The target was a bacterial DUF5615 domain-containing protein. The site addressed by the binder, an antibody Fv, spanned helices, strands and connecting loops, and mixed aromatic side chains with acidic and basic ones.

Target sequence: MSAARLYVDEDVHSAVAAQLRRRGYDVTSAGESGNLGASDGAQLEFAAFQGRAILTFNVGDFCRLHTEYIRTGREHCGVIVSDQVPIGEVVKRCVRLLSTLTADELRGDTQFLGSWR

Starting design: VH: DVQLQESGPSLVKPSQTLSLTCSVTGDSVGRNIWSWIRKFPGNRLEYMGYVPFFGSPNYNPSLKSRISITRDTSKNQYYLDLNSVTTEDTATYYCANGGPFYWGQGTLVTVSA VL: DIVLTQSPATLSVTPGNSVSLSCRASQSVNSNLHWYQQKSHESPRLLIKAASTRVSGIPSRFSGSGSGTDFTLSINSVETEDFGMYFCQQNKTSTLTFGGGTKLEIK

Predicted starting complex, target first:
Amino acid sequence: MSAARLYVDEDVHSAVAAQLRRRGYDVTSAGESGNLGASDGAQLEFAAFQGRAILTFNVGDFCRLHTEYIRTGREHCGVIVSDQVPIGEVVKRCVRLLSTLTADELRGDTQFLGSWR
Amino acid sequence: DVQLQESGPSLVKPSQTLSLTCSVTGDSVGRNIWSWIRKFPGNRLEYMGYVPFFGSPNYNPSLKSRISITRDTSKNQYYLDLNSVTTEDTATYYCANGGPFYWGQGTLVTVSA
Amino acid sequence: DIVLTQSPATLSVTPGNSVSLSCRASQSVNSNLHWYQQKSHESPRLLIKAASTRVSGIPSRFSGSGSGTDFTLSINSVETEDFGMYFCQQNKTSTLTFGGGTKLEIK
């Protein structure tokens, strides 16, 4: 079972990607991919194109996009949404999630990071 | 299992438009990213572009002025149009889904007067 | 564009021996590097995704390694069915590129 790979949306502090990467997780970001300023739909689609779950603070838009994916039979590699909490808390919760769920378990699913306190 | 099959002319004259169809079974063209890739004589591969389900098609900058990729979900097909072709556009053309890609069989298109 | 340089261009090997194929990127692609095999008269087949993840159904003698700019595809105990072209491909950016290929041929 393979660990999930992450794509960090532009609204998430860049230090989150760096700290997760230092802990050995496979993480890229919107900035590293040349996708700053792209729409939320384009971000999710590009994350899926790279085989990555997306981490975002934009809960409303990505929950709507997830619903659209389900209604239209589209598949993403996972949507992880969070309220804006301190960087250390985001990192801690991501580590708990990524150490517990595989890429396959995240595929097509939505996770609220607050559930991983 | 997803299967992709290219179809279209094998010979096109210079200055004309090269038009190809990819027919898809086992998946919907409305659900994934669908790409065109070509292989030149000498085994060089060139990524041409893709049609996403959100936003506009994404094209290789070297082709941007000549290329159009579109889809028809009712026929479960997507298309390549390459305008103003020259003999340098002679290649085997592949449709593919994803990226990492799963490829069709390819179709050789020769551009010759 | 991110240039992928594959070496060697041609690699001659006796079946049963092991080989390593190199792919170098002009800038970091993180782990967004994928390996394909293309045999004569066939379409490309995905072997390794995301630098090191073997695709289901690919024999365990194939493995990938590396990150950033330097990547290797290894084939342990080459079999006669393995001869053909090998390509690397990156999707770090939306302008995807391929390497020039390595031809694996019988010695």

Structures and changes in binding were all computed, and none was measured. Binder residues are marked HC (heavy chain) or LC (light chain), while unmarked residues belong to the target. Numbering is sequential along each chain. Every round mutated the best design so far, the incumbent, and was judged against it.

In round 1, under HC R31K, the interface was predicted to become neither stronger nor weaker. The arginine in CDR-H1 had hydrogen-bonded to the backbone of G73 and rested against R74, whereas lysine only touched G73. Those loop contacts seemed to contribute little, and the starting design stayed.

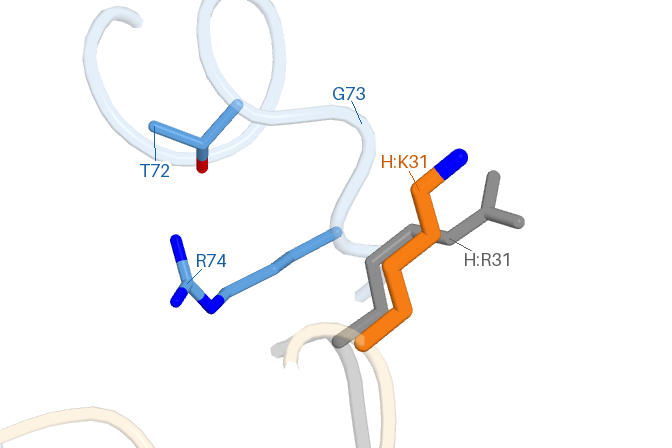
HC R31K beside target T72, G73 and R74, with the old side chain gray, the new one orange and target residues blue. Each close-up shows one of several predicted models, with close polar atoms joined by dashes; only those that persist from model to model count as bonds in the text.

Upon LC N30Q in round 2, the modelled complex formed about as readily. The longer amide in CDR-L1 kept the packing against T28 and added a hydrogen bond to it. A bond at this position may merely replace one to water, and the mutation was not retained.

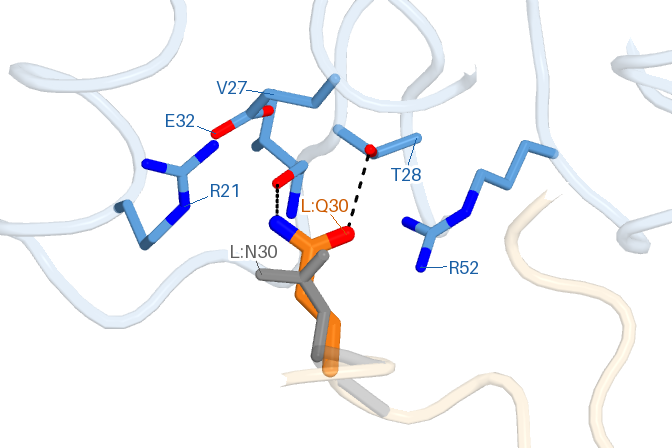
LC N30Q with target R21, V27, T28, E32 and R52.

Following LC K92H in round 3, the binder was predicted to bind far more tightly. Lysine in CDR-L3 had lain against E32, its backbone bonded to Q50. With histidine, the backbone bonded to S33 as well, while LC N30 reached the backbone of V27 and LC N32 packed against Q50. The compact polar ring probably let both light-chain loops seat better. This variant became the incumbent.

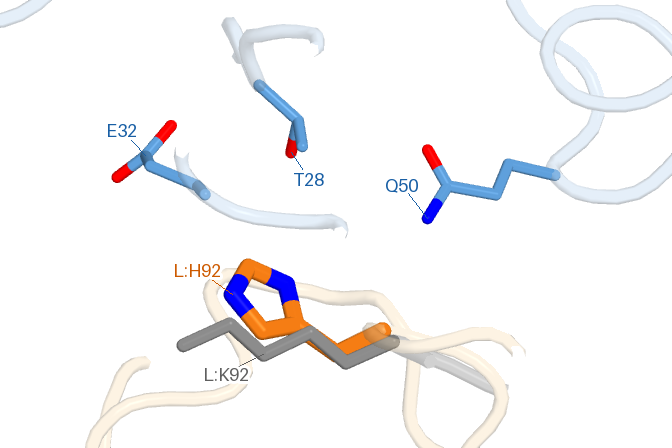
LC K92H with target T28, E32 and Q50.

In round 4, the LC N32S variant's predicted affinity decreased. Asparagine in CDR-L1 had hydrogen-bonded to R5 and R52 and contacted Q50, but serine kept only the bond to R5. It was presumably too short to bridge the arginines, and was discarded.

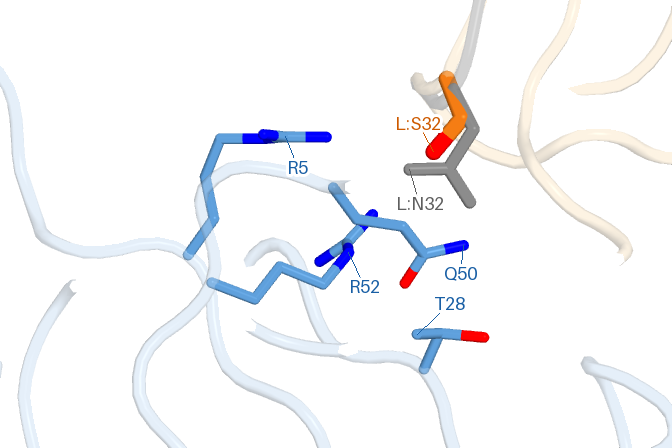
LC N32S with target R5, T28, Q50 and R52.

Carrying LC N91W, the binder of round 5 was predicted to bind far worse than the incumbent. Asparagine in CDR-L3 had bonded through its side chain to the backbone of F49, and through its own backbone to Q50. The variant could not be placed reliably on the target, so loss of the amide and crowding by the indole remained only possible explanations.

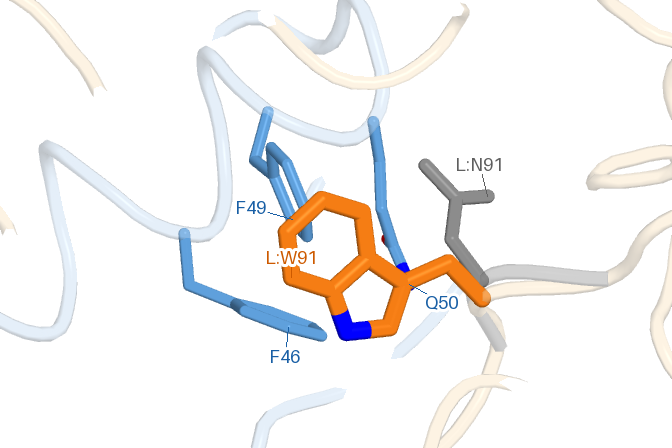
LC N91W, overlaid on the earlier design's pose, with target F46, F49 and Q50.

For LC S94P in round 6, the predicted outcome was a gain of affinity. Serine had only grazed S33 and F46, whereas proline packed against N35 and F46. Its nonpolar ring suited the aromatic neighbour and may also have stiffened CDR-L3. Although LC N30 lost its bond to V27, the variant became the incumbent.

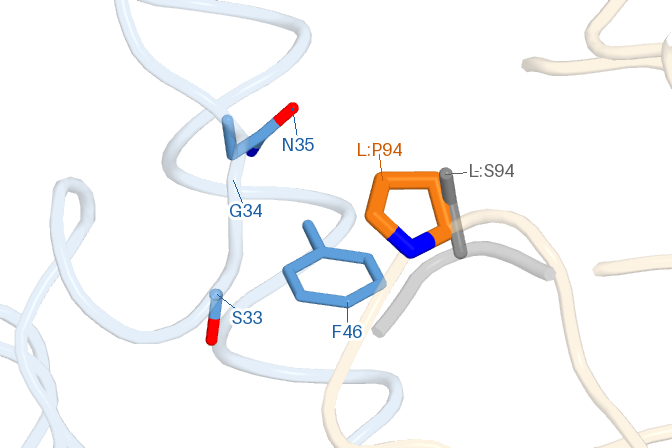
LC S94P with target S33, G34, N35 and F46.

Under LC H92L in round 7, the predicted interface became weaker. In the incumbent, the histidine side chain now hydrogen-bonded to the backbone of E32. Leucine packed against E32 and S33 and preserved the backbone bonds to S33 and Q50, but could not supply that polar contact, which probably explained the loss.

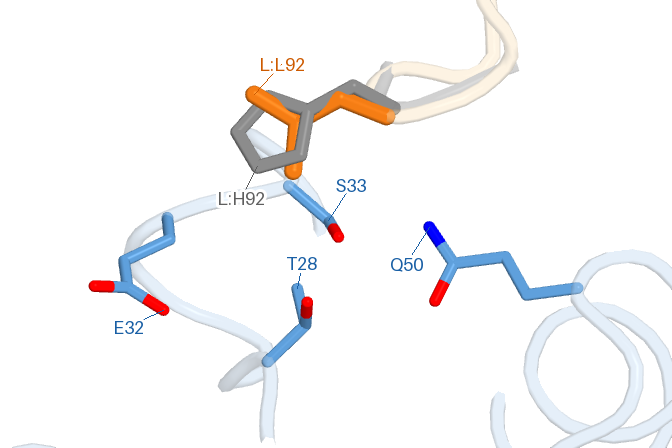
LC H92L with target T28, E32, S33 and Q50.

Upon HC I33K in round 8, the complex was predicted to form far less readily. Isoleucine in CDR-H1 had packed against E45 and F49, and lysine yielded no dependable model of the complex. Despite the nearby glutamate, this position appeared to need a nonpolar side chain.

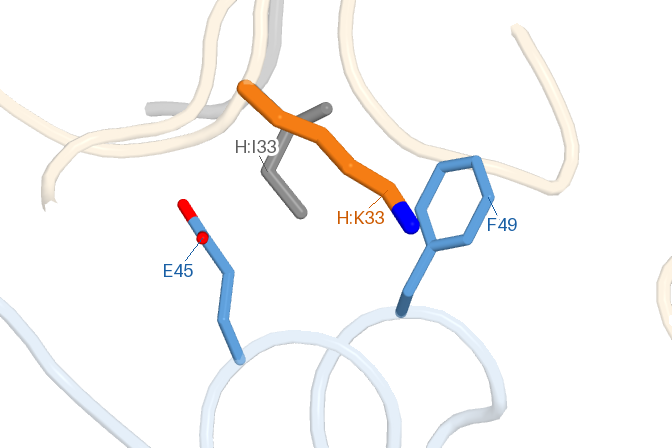
HC I33K, overlaid on the earlier design's pose, with target E45 and F49.

Following LC N30K in round 9, the binder was expected to bind less tightly. The hydrogen bond that asparagine now made to T28 disappeared, as did the one from LC N32 to T28. Lysine also brought a positive charge close to R21, making repulsion a likely cause.

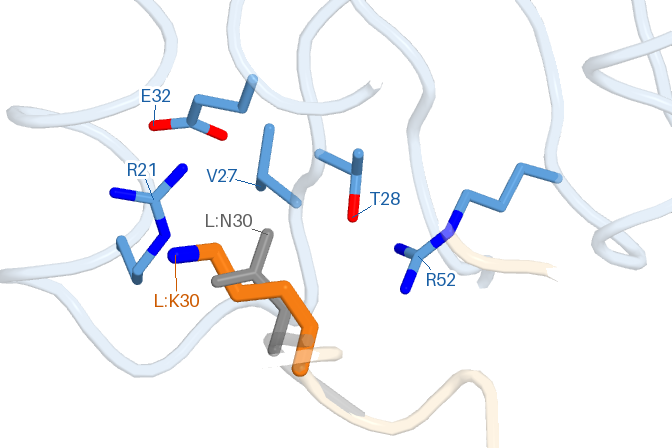
LC N30K with target R21, V27, T28, E32 and R52.

In round 10, the LC N91T variant's computed affinity fell sharply. Threonine packed against F49 and kept the backbone bond to Q50, but lost the bond to the backbone of F49. Neither that packing nor a restored bond from LC N30 to V27 appeared to compensate.

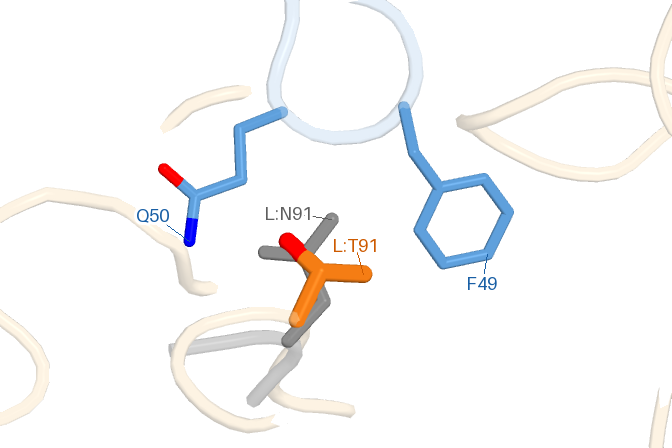
LC N91T with target F49 and Q50.

Carrying LC N30Y, the binder of round 11 was predicted to bind much like the incumbent, which stayed. Tyrosine exchanged the bond to T28 for packing against R21 and T28, and LC A50 gained contact with R5. LC N32 again lost its bond to T28, and LC T93 left S33. Tolerance of a large neutral residue supported the view that lysine's difficulty had been its charge.

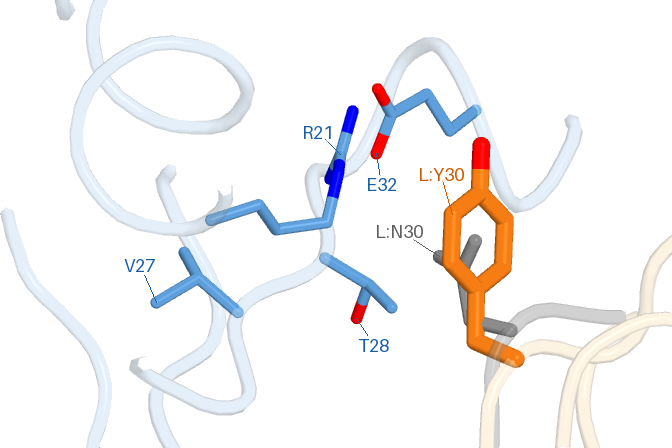
LC N30Y with target R21, V27, T28 and E32.

For HC F54L with LC N91F/H92Q in round 12, the predicted outcome was a loss of affinity. In CDR-H2, phenylalanine had packed against G41, L65, E68, Y69 and R74. Leucine made only a backbone bond to E45, although HC F53 gained contact with Y69. LC F91 traded the bond to F49 for packing against F49 and Q50, while LC Q92 kept histidine's hydrogen bonds. The lost heavy-chain packing and the missing bond to F49 were both plausible causes, but could not be separated.

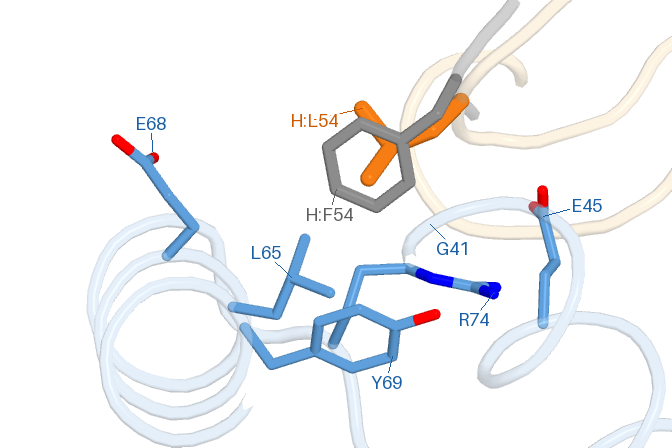
HC F54L with target G41, E45, L65, E68, Y69 and R74.

Under LC H92F in round 13, the modelled interface became much weaker. Phenylalanine packed against T28, E32 and S33 but, like leucine, lacked the bond to the backbone of E32. The contacts of LC N32 with T28 and LC T93 with S33 were also lost. An aromatic ring without polar atoms thus seemed a poor substitute for histidine.

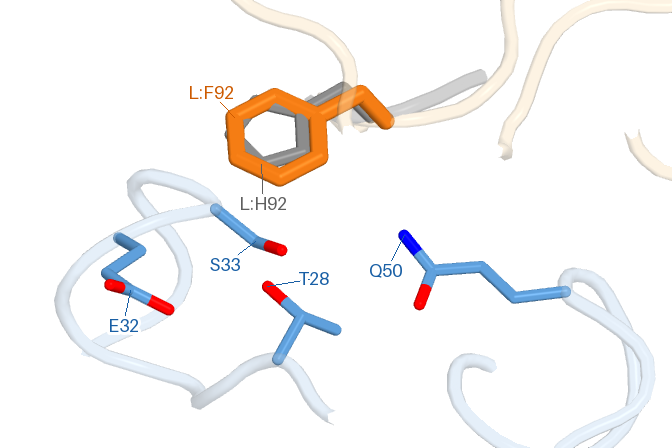
LC H92F with target T28, E32, S33 and Q50.

Upon HC P52K in round 14, the complex was predicted to form much less readily. Proline had scarcely reached E45, whereas lysine packed against it. HC F53 also gained contact with Y69, and LC N30 with V27. These contacts did not explain the result, although proline may have been holding CDR-H2 in shape.

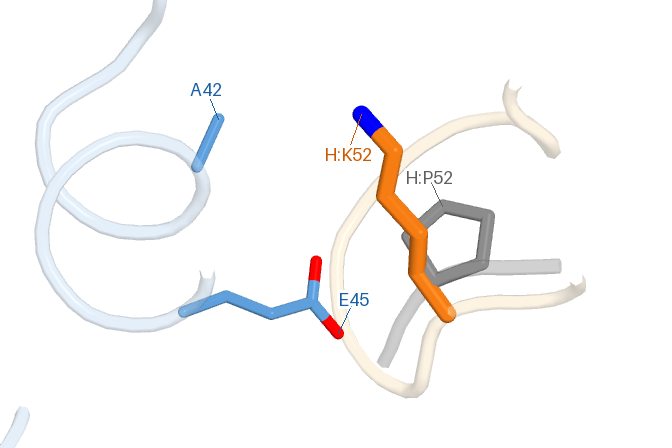
HC P52K with target A42 and E45.

Following LC N91S in round 15, the binder was expected to bind far less tightly. Serine kept only the backbone bond to Q50, and HC R71 in the framework came close to the like-charged R74. As with threonine, a short hydroxyl side chain apparently could not replace the amide's bond to F49.

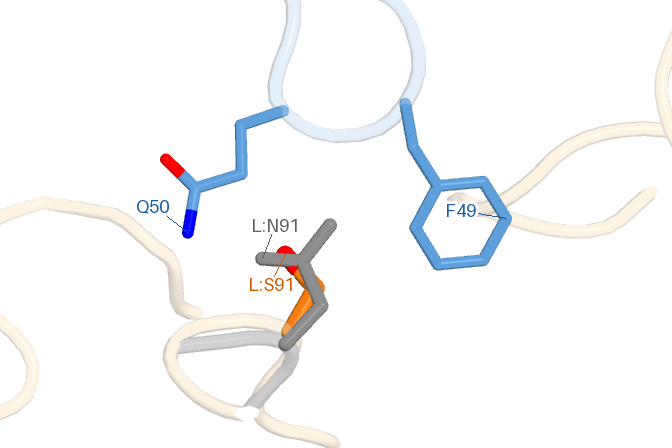
LC N91S with target F49 and Q50.

In round 16, the predicted affinity of the variant combining HC I33L with LC N32Y/H92R decreased greatly, and no reliable binding arrangement emerged. The original residues had packed against E45 and F49 (HC I33), bonded to R5, T28 and R52 (LC N32), and engaged E32, S33 and Q50 (LC H92). The larger light-chain residues may have disrupted this polar network, but no mutation could be blamed individually.

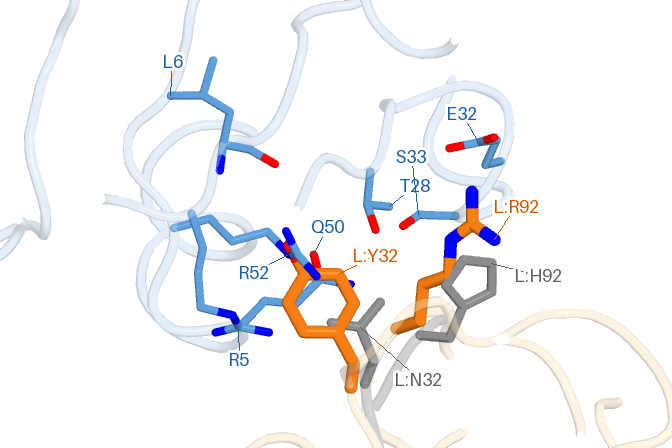
LC N32Y/H92R, overlaid on the earlier design's pose, with target R5, L6, T28, E32, S33, Q50 and R52.

Carrying HC I33L/P100T and LC S31G, the binder of round 17 was predicted to bind better than the incumbent, and replaced it. Leucine preserved the packing against E45 and F49, so it was unlikely to have caused the previous loss alone. In CDR-H3, threonine made no lasting contact where proline had brushed F49. Glycine exchanged serine's bonds to R5, D26 and R52 for a backbone bond to R5. LC A50 gained packing against R5 and LC N91 against F49, while HC F54 left E68 and HC F101 left F49. The light chain may have settled closer, but the gain could not be assigned to one mutation.

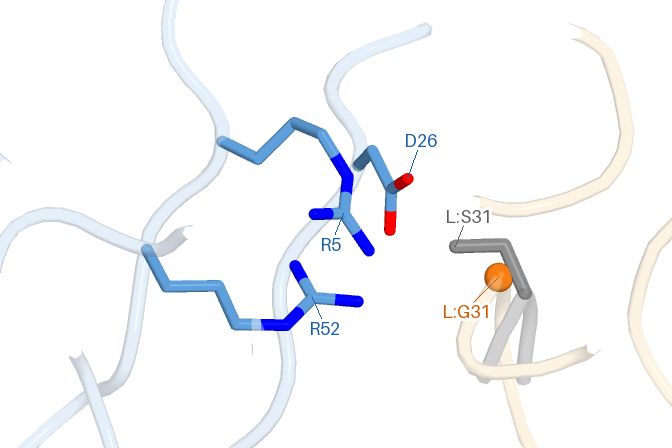
LC S31G with target R5, D26 and R52.

This design, carrying HC I33L/P100T and LC S31G/K92H/S94P, was the best overall. It was predicted to bind far better than the start, with a confidently modelled interface.

Final design: VH: DVQLQESGPSLVKPSQTLSLTCSVTGDSVGRNLWSWIRKFPGNRLEYMGYVPFFGSPNYNPSLKSRISITRDTSKNQYYLDLNSVTTEDTATYYCANGGTFYWGQGTLVTVSA VL: DIVLTQSPATLSVTPGNSVSLSCRASQSVNGNLHWYQQKSHESPRLLIKAASTRVSGIPSRFSGSGSGTDFTLSINSVETEDFGMYFCQQNHTPTLTFGGGTKLEIK

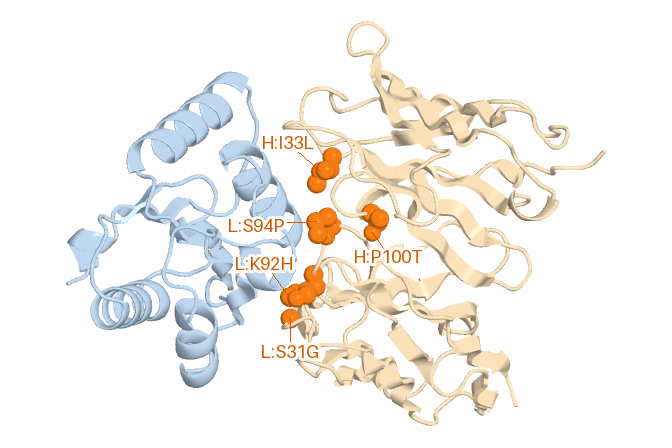
The whole final complex, with the target pale blue, the binder pale orange and side chains that differ from the start as orange spheres.

Taken together, the predictions favored a precise polar fit from the light chain. Asparagine was preferred at LC 91, bonding to the backbone of F49, and at LC 32, bridging R5, T28 and R52. Histidine suited LC 92 beside E32, and proline at LC 94 covered F46. From the heavy chain, the models favored isoleucine or leucine at HC 33 against E45 and F49, and proline at HC 52. HC F54 supplied broad packing around L65 and Y69, although it was never tested alone. HC 31 accepted lysine, and LC 30 accepted neutral residues of different sizes. The changes to avoid were positive charge at LC 30, lysine at HC 33 or HC 52, shortening of LC 32, nonpolar residues at LC 92, and removal of the amide at LC 91.